Our starting design was a nanobody against a BamE domain-containing outer membrane protein assembly factor from unclassified Betaproteobacteria.

Target sequence: MTRTISRLLTVTALTLALAGCGSKLNEENFARIQDDMTEQQVIDLLGTPTETSSMGALGMSGTAAVWRDKNAAISVQFVNGKVRLKQFERAKP

Starting nanobody: QVQLVESGGGLVQPGGSLRLSCAASGSIFIFNNMGWYRQAPGKQRELVAHISSGGSTNYADSVKGRFTISRDNAKNTVYLQMNSLKPEDTAVYYCNELLGPAEGYEVIGVSGSGSWGQGTQVTVSS

The two are predicted to dock like this:
């Protein structure tokens, strides 16, 4: 009796947690990314990026990070530790 | 910091052609992917064409077959040849760099600090 109730509650809690994670890649959070934010501040907002890459030029340093799930992607270029360019993509049907 | 200057817009009749140019200063952003965007009054800016540093091109469905993007890396210039223009092509056109669009996704927004130019107006009157 109690095992069945515990399993149902556990599944419900897990499903709610998974559903909440997908909403981070949305227009509201994309708008919150500001050009003076650091990489860590964007990570605090969006979580760990799916992939990152580095680029560099004389007197400048840069990284690009991508957050991607099944519905959306957010890409951010950081130059000298600050947001320089941000991009929002939606999955095609 | 990259500066972008768009030119070549104007007033044309439906079916007409225009060639837009985008002059870029600064070397780092010229080696990235480059795109042409447009924004009609009251609408969001949309990506209509993009070209990789290696010359691979992609187009929005609404302009495919009518628009051609190209680049001349020696001149730090990107072009948009627009043929068979329609009234719905009326907008301010902007160039900018973009982060490589992911396969299976479409770009719906790009924003960056100080990288947008003033754009060039294209008006197609019926």
């Amino acid at each position: 009796m109690t095992r069945t109730i515990s399993r149902l509650l556990t599944v419900t809690a897990l499903t709610l947690a998974l559903a909440g994670c997908g909403s981070k890649l949305n227009e509201e959070n994309f708008a919150r990314i500001q050009d003076d934010m650091t990489e860590q501040q964007v990570i605090d907002l969006l979580g760990t990026p799916t992939e990152t890459s580095s680029m560099g030029a004389l007197g400048m340093s840069g990284t690009a990070a991508v957050w991607r799930d099944k519905n959306a992607a957010i890409s951010v270029q950081f130059v000298n530790g600050k947001v320089r360019l941000k991009q929002f993509e939606r999955a095609k049907p | 910091q990259v500066q972008l200057v768009e030119s070549g817009g104007g007033l044309v009749q439906p079916g007409g052609s225009l060639r837009l140019s985008c002059a870029a200063s600064g070397s780092i952003f010229i080696f990235n992917n480059m795109g042409w965007y447009r924004q009609a009054p009251g609408k969001q800016r949309e990506l209509v064409a993009h070209i990789s540093s290696g010359g691979s091109t992609n187009y929005a469905d609404s302009v495919k077959g009518r628009f051609t993007i190209s680049r001349d890396n020696a001149k730090n210039t990107v072009y948009l040849q627009m043929n068979s223009l329609k009234p719905e092509d009326t907008a301010v056109y902007y160039c900018n760099e973009l982060l490589g669009p992911a396969e299976g996704y479409e770009v719906i927004g790009v924003s960056g600090s100080g990288s947008w130019g003033q754009g060039t107006q294209v008006t197609v009157s019926s």

Numbering runs sequentially along each chain, with no antibody scheme. All the structures and binding changes came from computation, and none was measured.

The nanobody laid its CDR3 along the target's Arg84 to Lys92, pairing backbone to backbone like an extra strand. Its Leu99 rested against target Ser75, Val76, Gln77, Leu85 and Gln87. Its Tyr105 lay among target Arg68, Ala72, Ala73 and Glu89 to Ala91, hydrogen-bonding to the backbone of Asp69. This design was our first lead.

## Variant 1: Gly100Lys

The Gly100Lys variant was predicted to bind far better than the starting design. In CDR3, the glycine had only grazed target Gln87, and the lysine brushed Glu89 too. A positive charge near that glutamate may have helped, or a less flexible backbone, but such faint contacts hardly explained the gain. This became the current lead.

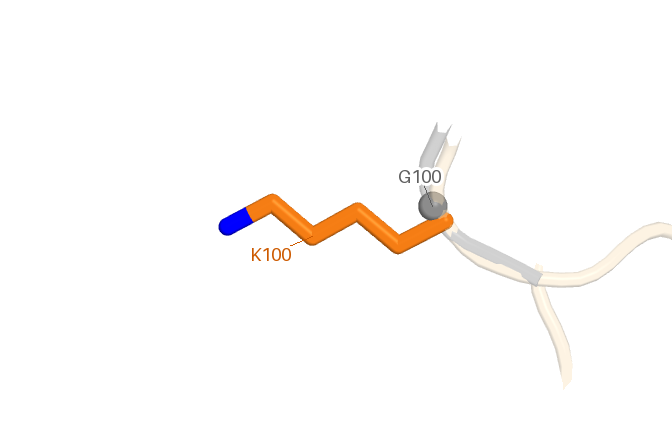
Gly100Lys, with no target residue close enough to draw; close-ups show old side chains gray, new ones orange and target residues blue. The close-ups each come from a single predicted structure, whose polar contacts are dashed; the description keeps to bonds found in a majority of the models.

## Variant 2: Ile28His

Given Ile28His in CDR1, the current lead was expected to bind far worse. Isoleucine had touched target Met60 and Arg84, whereas histidine kept only Met60. The binder also lost Asn32's hydrogen bond to target Gln77 and Val110's contact with Leu85. A polar ring probably suited this spot less than a branched hydrocarbon.

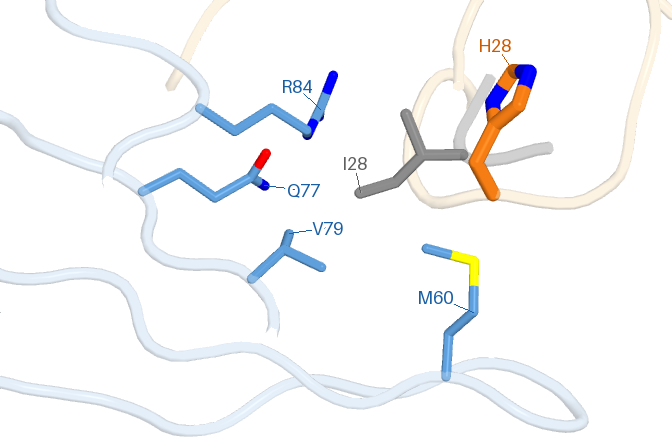
Ile28His with target Met60, Gln77, Val79 and Arg84.

## Variant 3: Gly104Asp and Tyr105Ile

For Gly104Asp with Tyr105Ile, the computed call was far worse. The glycine had paired with the backbone of target Lys92, and the tyrosine had reached across to Asp69. The variant could not be placed reliably, so we could neither read new contacts nor divide the blame.

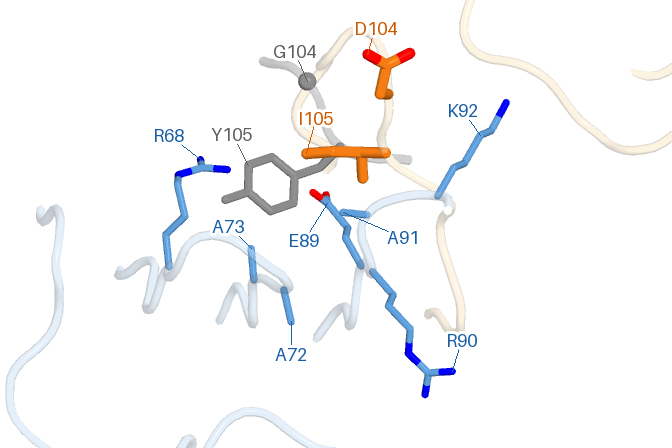
Gly104Asp and Tyr105Ile with target Arg68, Ala73, Glu89 and Lys92.

## Variant 4: Leu98Gly

Leu98Gly was thought to leave the binder less able to bind. Both residues only skimmed target Leu85 and Gln87. Elsewhere, binder Asp61 gained a salt bridge to target Lys92, but Ile28 lost Arg84 and Asn32 lost Gln77. Perhaps the leucine had braced the binder's own loops.

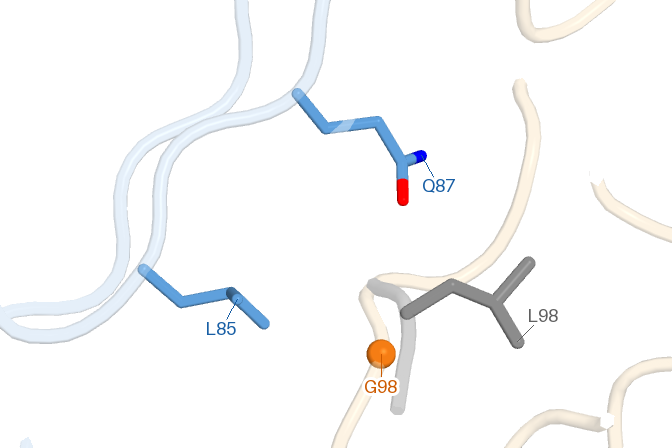
Leu98Gly with target Leu85 and Gln87.

## Variant 5: Tyr105His

With Tyr105His, predicted binding was far worse. Histidine stayed against target Glu89 to Ala91 and hydrogen-bonded to Glu89, but gave up Arg68, Ala72, Ala73 and the bond to Asp69. Binder Asn32 and Leu99 also lost target Gln77. The smaller ring apparently could not span the site.

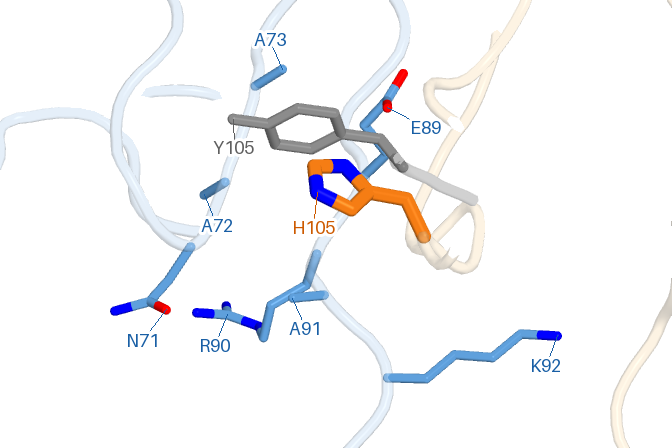
Tyr105His with target Ala72, Ala73 and Glu89 to Ala91.

## Variant 6: Phe31Leu and Gly104Ser

Phe31Leu with Gly104Ser drew a prediction of worse binding. In CDR1, leucine kept phenylalanine's contact with target Ala57 and added Gly56. In CDR3, serine preserved the backbone bond to target Lys92. The contacts did not account for the decline.

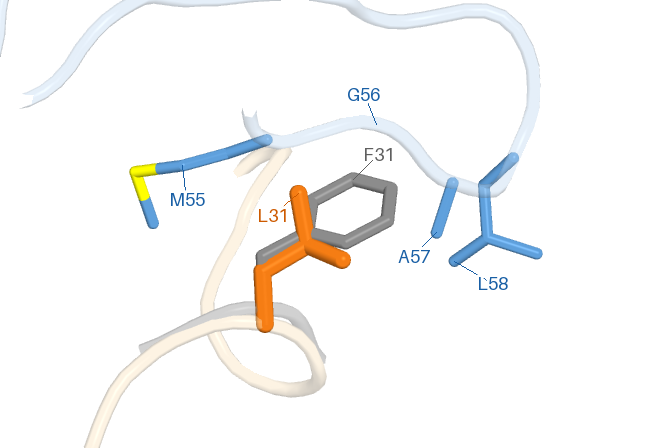
Phe31Leu with target Met55 to Leu58.

## Variant 7: Ala102Gly and Glu106Leu

The Ala102Gly and Glu106Leu variant was predicted to be better able to bind. Glycine kept alanine's backbone hydrogen bond to target Glu89. Leucine kept the backbone pairing with target Arg90 and the contact with Lys92, while surrendering glutamate's salt bridge to Arg90. Binder Val107 also lost target Glu89.

Leucine may have suited the hydrocarbon stem of that lysine, or glycine may have eased the loop's turn, but neither was tested alone. Both joined Lys100 in the current lead.

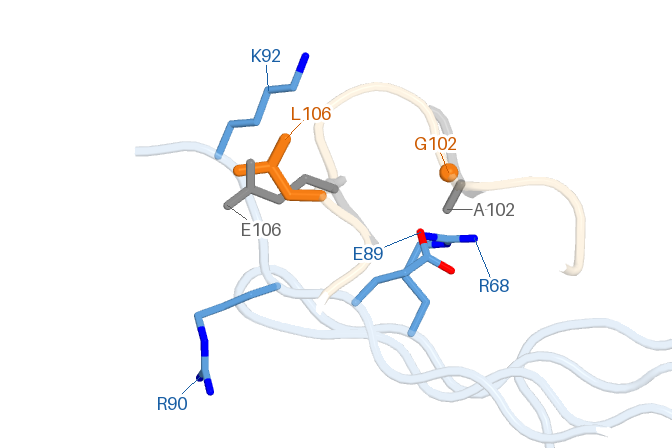
Ala102Gly and Glu106Leu with target Arg68, Glu89, Arg90 and Lys92.

## Variant 8: Gly102Glu and Val110Phe

Given Gly102Glu and Val110Phe, the binder was expected to do far worse. Glutamate kept the backbone bond to target Glu89, touched Val66 and formed a salt bridge with Arg68, but brought its negative charge close to Glu89. Phenylalanine met target Leu85 and Gln87, as valine had. Repulsion or the added bulk could have outweighed the new bridge.

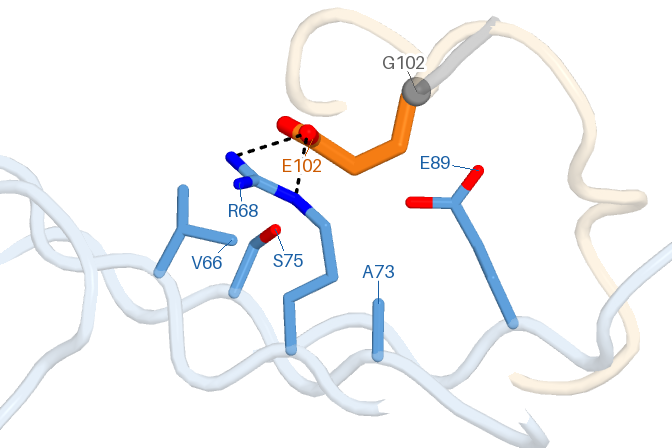
Gly102Glu with target Val66, Arg68 and Glu89.

## Variant 9: Leu99Tyr and Tyr105Phe

For Leu99Tyr with Tyr105Phe, the modelled verdict was far worse. Tyr99 kept target Ser75 and the backbone bond to Gln87, but traded Val76, Gln77 and Leu85 for Ala64 and Val66. Phe105, lacking a hydroxyl, lost the bond to target Asp69, along with the Ala73 contact. Either change could have been costly.

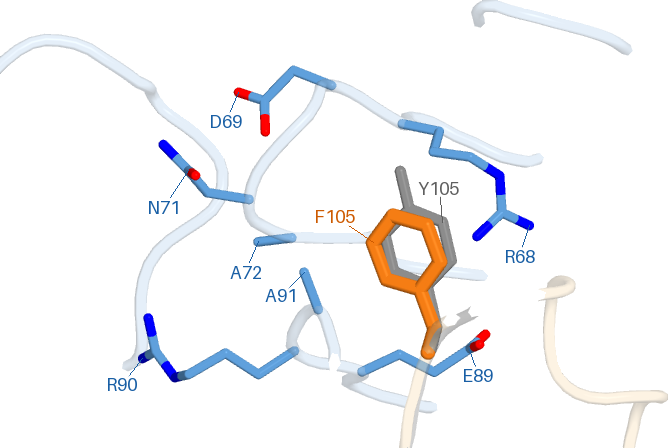
Tyr105Phe with target Arg68, Asp69, Ala72 and Glu89.

## Variant 10: Pro101Tyr and Gly109Asp

Pro101Tyr with Gly109Asp was thought to leave the binder far less able to bind. Proline had lightly touched target Gln87 and Glu89, while glycine had paired with the backbone of Phe88. No dependable arrangement emerged. Losing proline's rigidity or crowding the paired strand might have been responsible.

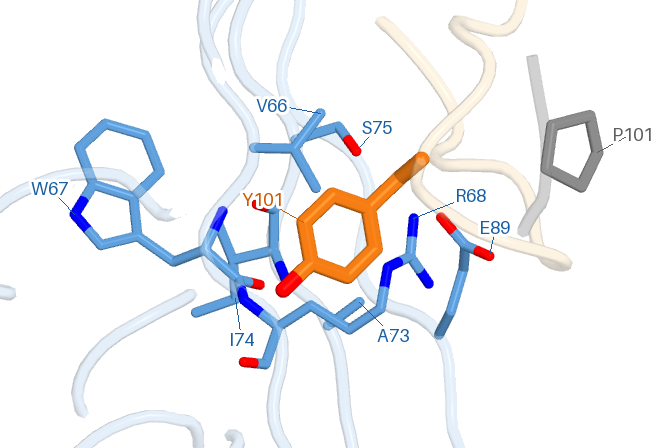
Pro101Tyr, laid onto the earlier design's pose, with target Val66, Arg68, Ser75 and Glu89.

## Variant 11: Tyr105Leu

With Tyr105Leu, the binder was expected to bind worse. Leucine held target Glu89 to Ala91, but lost Arg68, Ala72, Ala73 and the Asp69 bond, so a hydrocarbon seemed to do only part of tyrosine's job. The contacts did not make clear why it cost less than histidine.

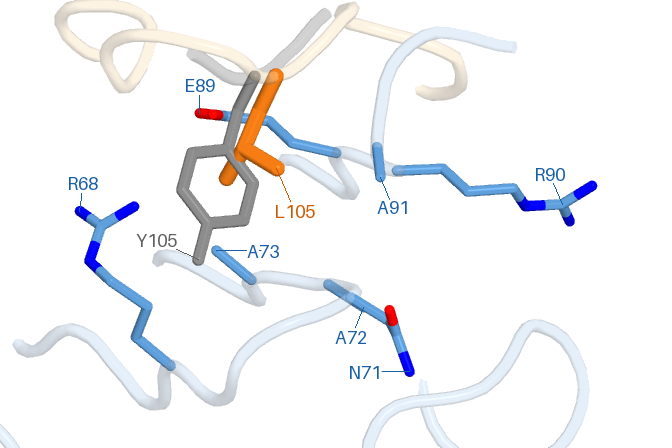
Tyr105Leu with target Arg68, Ala72, Ala73 and Glu89 to Ala91.

## Variant 12: Glu97Tyr and Ser113Asp

For Glu97Tyr with Ser113Asp, the prediction was far worse binding. Tyrosine still touched target Leu85 but lacked the salt bridge that Glu97 made with Arg84 in the current lead. Aspartate lost serine's backbone pairing with that same arginine and found no lasting contact. Together they plausibly loosened this end of CDR3.

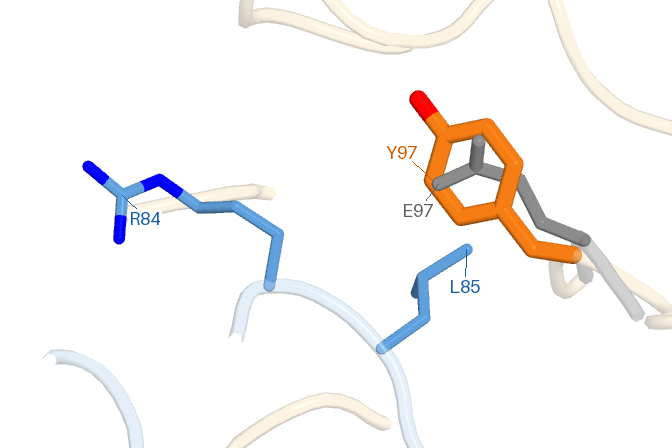
Glu97Tyr with target Arg84 and Leu85.

## Variant 13: Tyr105Ala

The Tyr105Ala variant was predicted to be far less able to bind. Of tyrosine's partners on the target, alanine retained only Glu89. A methyl group presumably left most of the site empty, and it offered no hydrogen bond to Asp69.

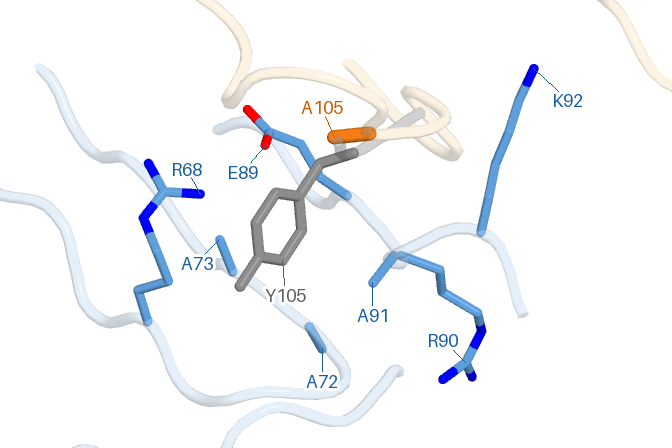
Tyr105Ala with target Arg68, Ala72, Ala73 and Glu89 to Ala91.

## Variant 14: Tyr105Arg and Gly109Pro

Given Tyr105Arg and Gly109Pro, computed binding fell sharply, and the binder's position became uncertain. Arginine would bring positive charge near target Arg68 and Arg90. Proline lacks the backbone NH that glycine could offer target Phe88. Both were plausible causes, and we could not separate them.

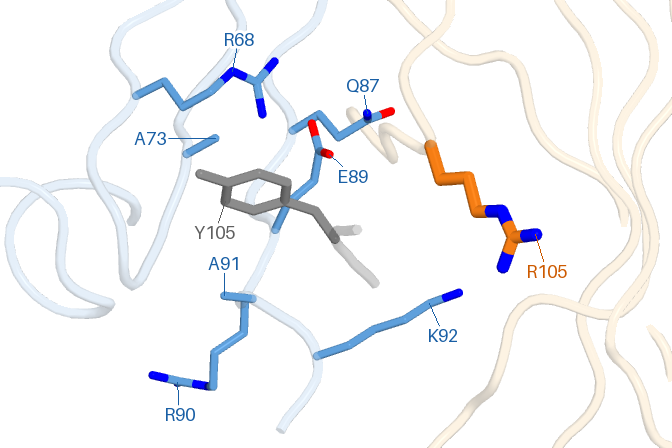
Tyr105Arg, laid onto the earlier design's pose, with target Arg68, Glu89 and Arg90.

## Variant 15: Gly104Leu and Val110Thr

Gly104Leu with Val110Thr received a computed call of far worse, with no trustworthy placement. Leucine added bulk where glycine had paired with target Lys92, and threonine put a hydroxyl where valine had met Leu85 and Gln87. Either might have disturbed the strand.

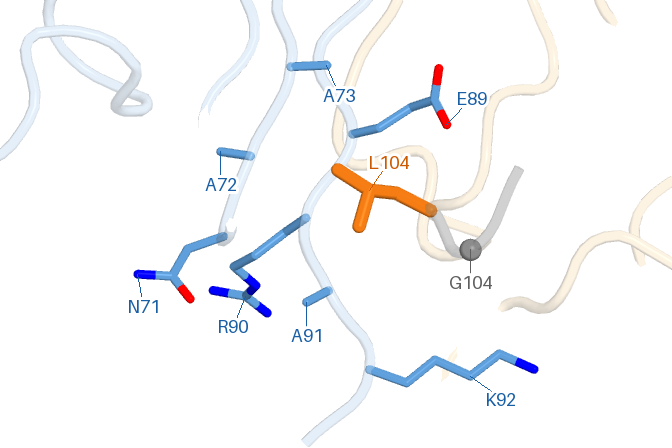
Gly104Leu with target Asn71, Ala91 and Lys92.

## Variant 16: Asn32Ala and Gly109Ser

Asn32Ala with Gly109Ser was thought to leave the binder far less able to bind, and its position was unresolved. Alanine removed the amide that had bonded to target Gln77, while serine added a side chain opposite Phe88. Every variant replacing Gly109 lacked a reliable placement, suggesting little room there, though each carried a second replacement.

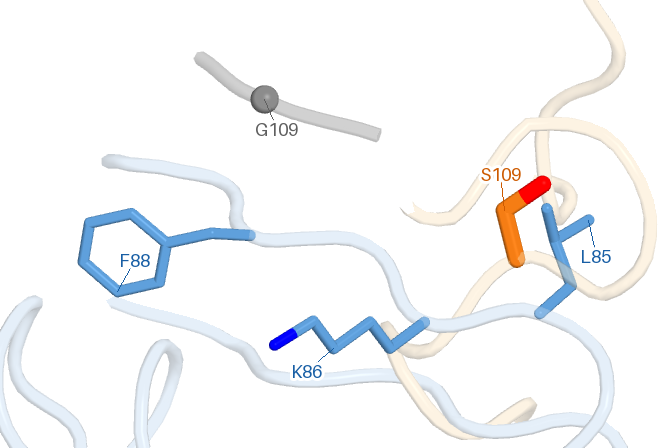
Gly109Ser, laid onto the earlier design's pose, with target Leu85, Lys86 and Phe88.

## The final design

The best design was variant 7, carrying Gly100Lys, Ala102Gly and Glu106Leu. Its interface was modelled with confidence, and it was predicted to bind far better than the start.

Final nanobody: QVQLVESGGGLVQPGGSLRLSCAASGSIFIFNNMGWYRQAPGKQRELVAHISSGGSTNYADSVKGRFTISRDNAKNTVYLQMNSLKPEDTAVYYCNELLKPGEGYLVIGVSGSGSWGQGTQVTVSS

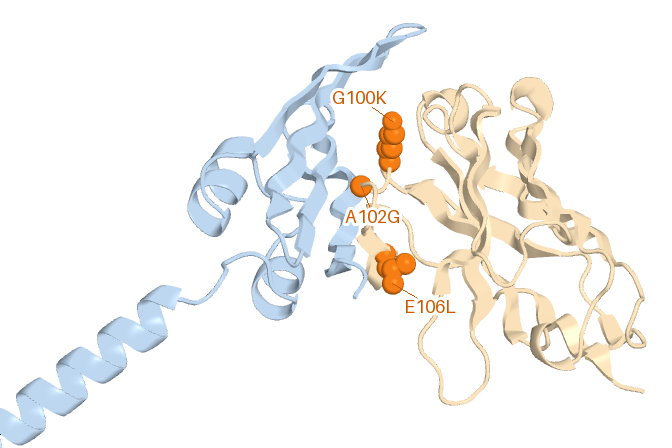
The whole final complex, target pale blue and binder pale orange, with side chains that differ from the start as orange spheres.

So what did this target want? The predictions favored a CDR3 paired along target Arg84 to Lys92, through the backbone of binder positions 104, 106, 108, 109, 111 and 113. They favored tyrosine at binder position 105, with a ring to span the site and a hydroxyl to reach target Asp69. Single replacements also supported lysine at 100, isoleucine at 28 against target Met60 and Arg84, and leucine at 98.

Paired replacements gave more tentative support to binder glycines at 102, 104 and 109, leucines at 99 and 106, Val110 against target Leu85, Glu97 opposite Arg84, and Asn32 reaching Gln77. The predictions argued against shrinking Tyr105 and, less surely, against crowding those glycines or placing an acid beside target Glu89. A new salt bridge was no guarantee of better predicted binding.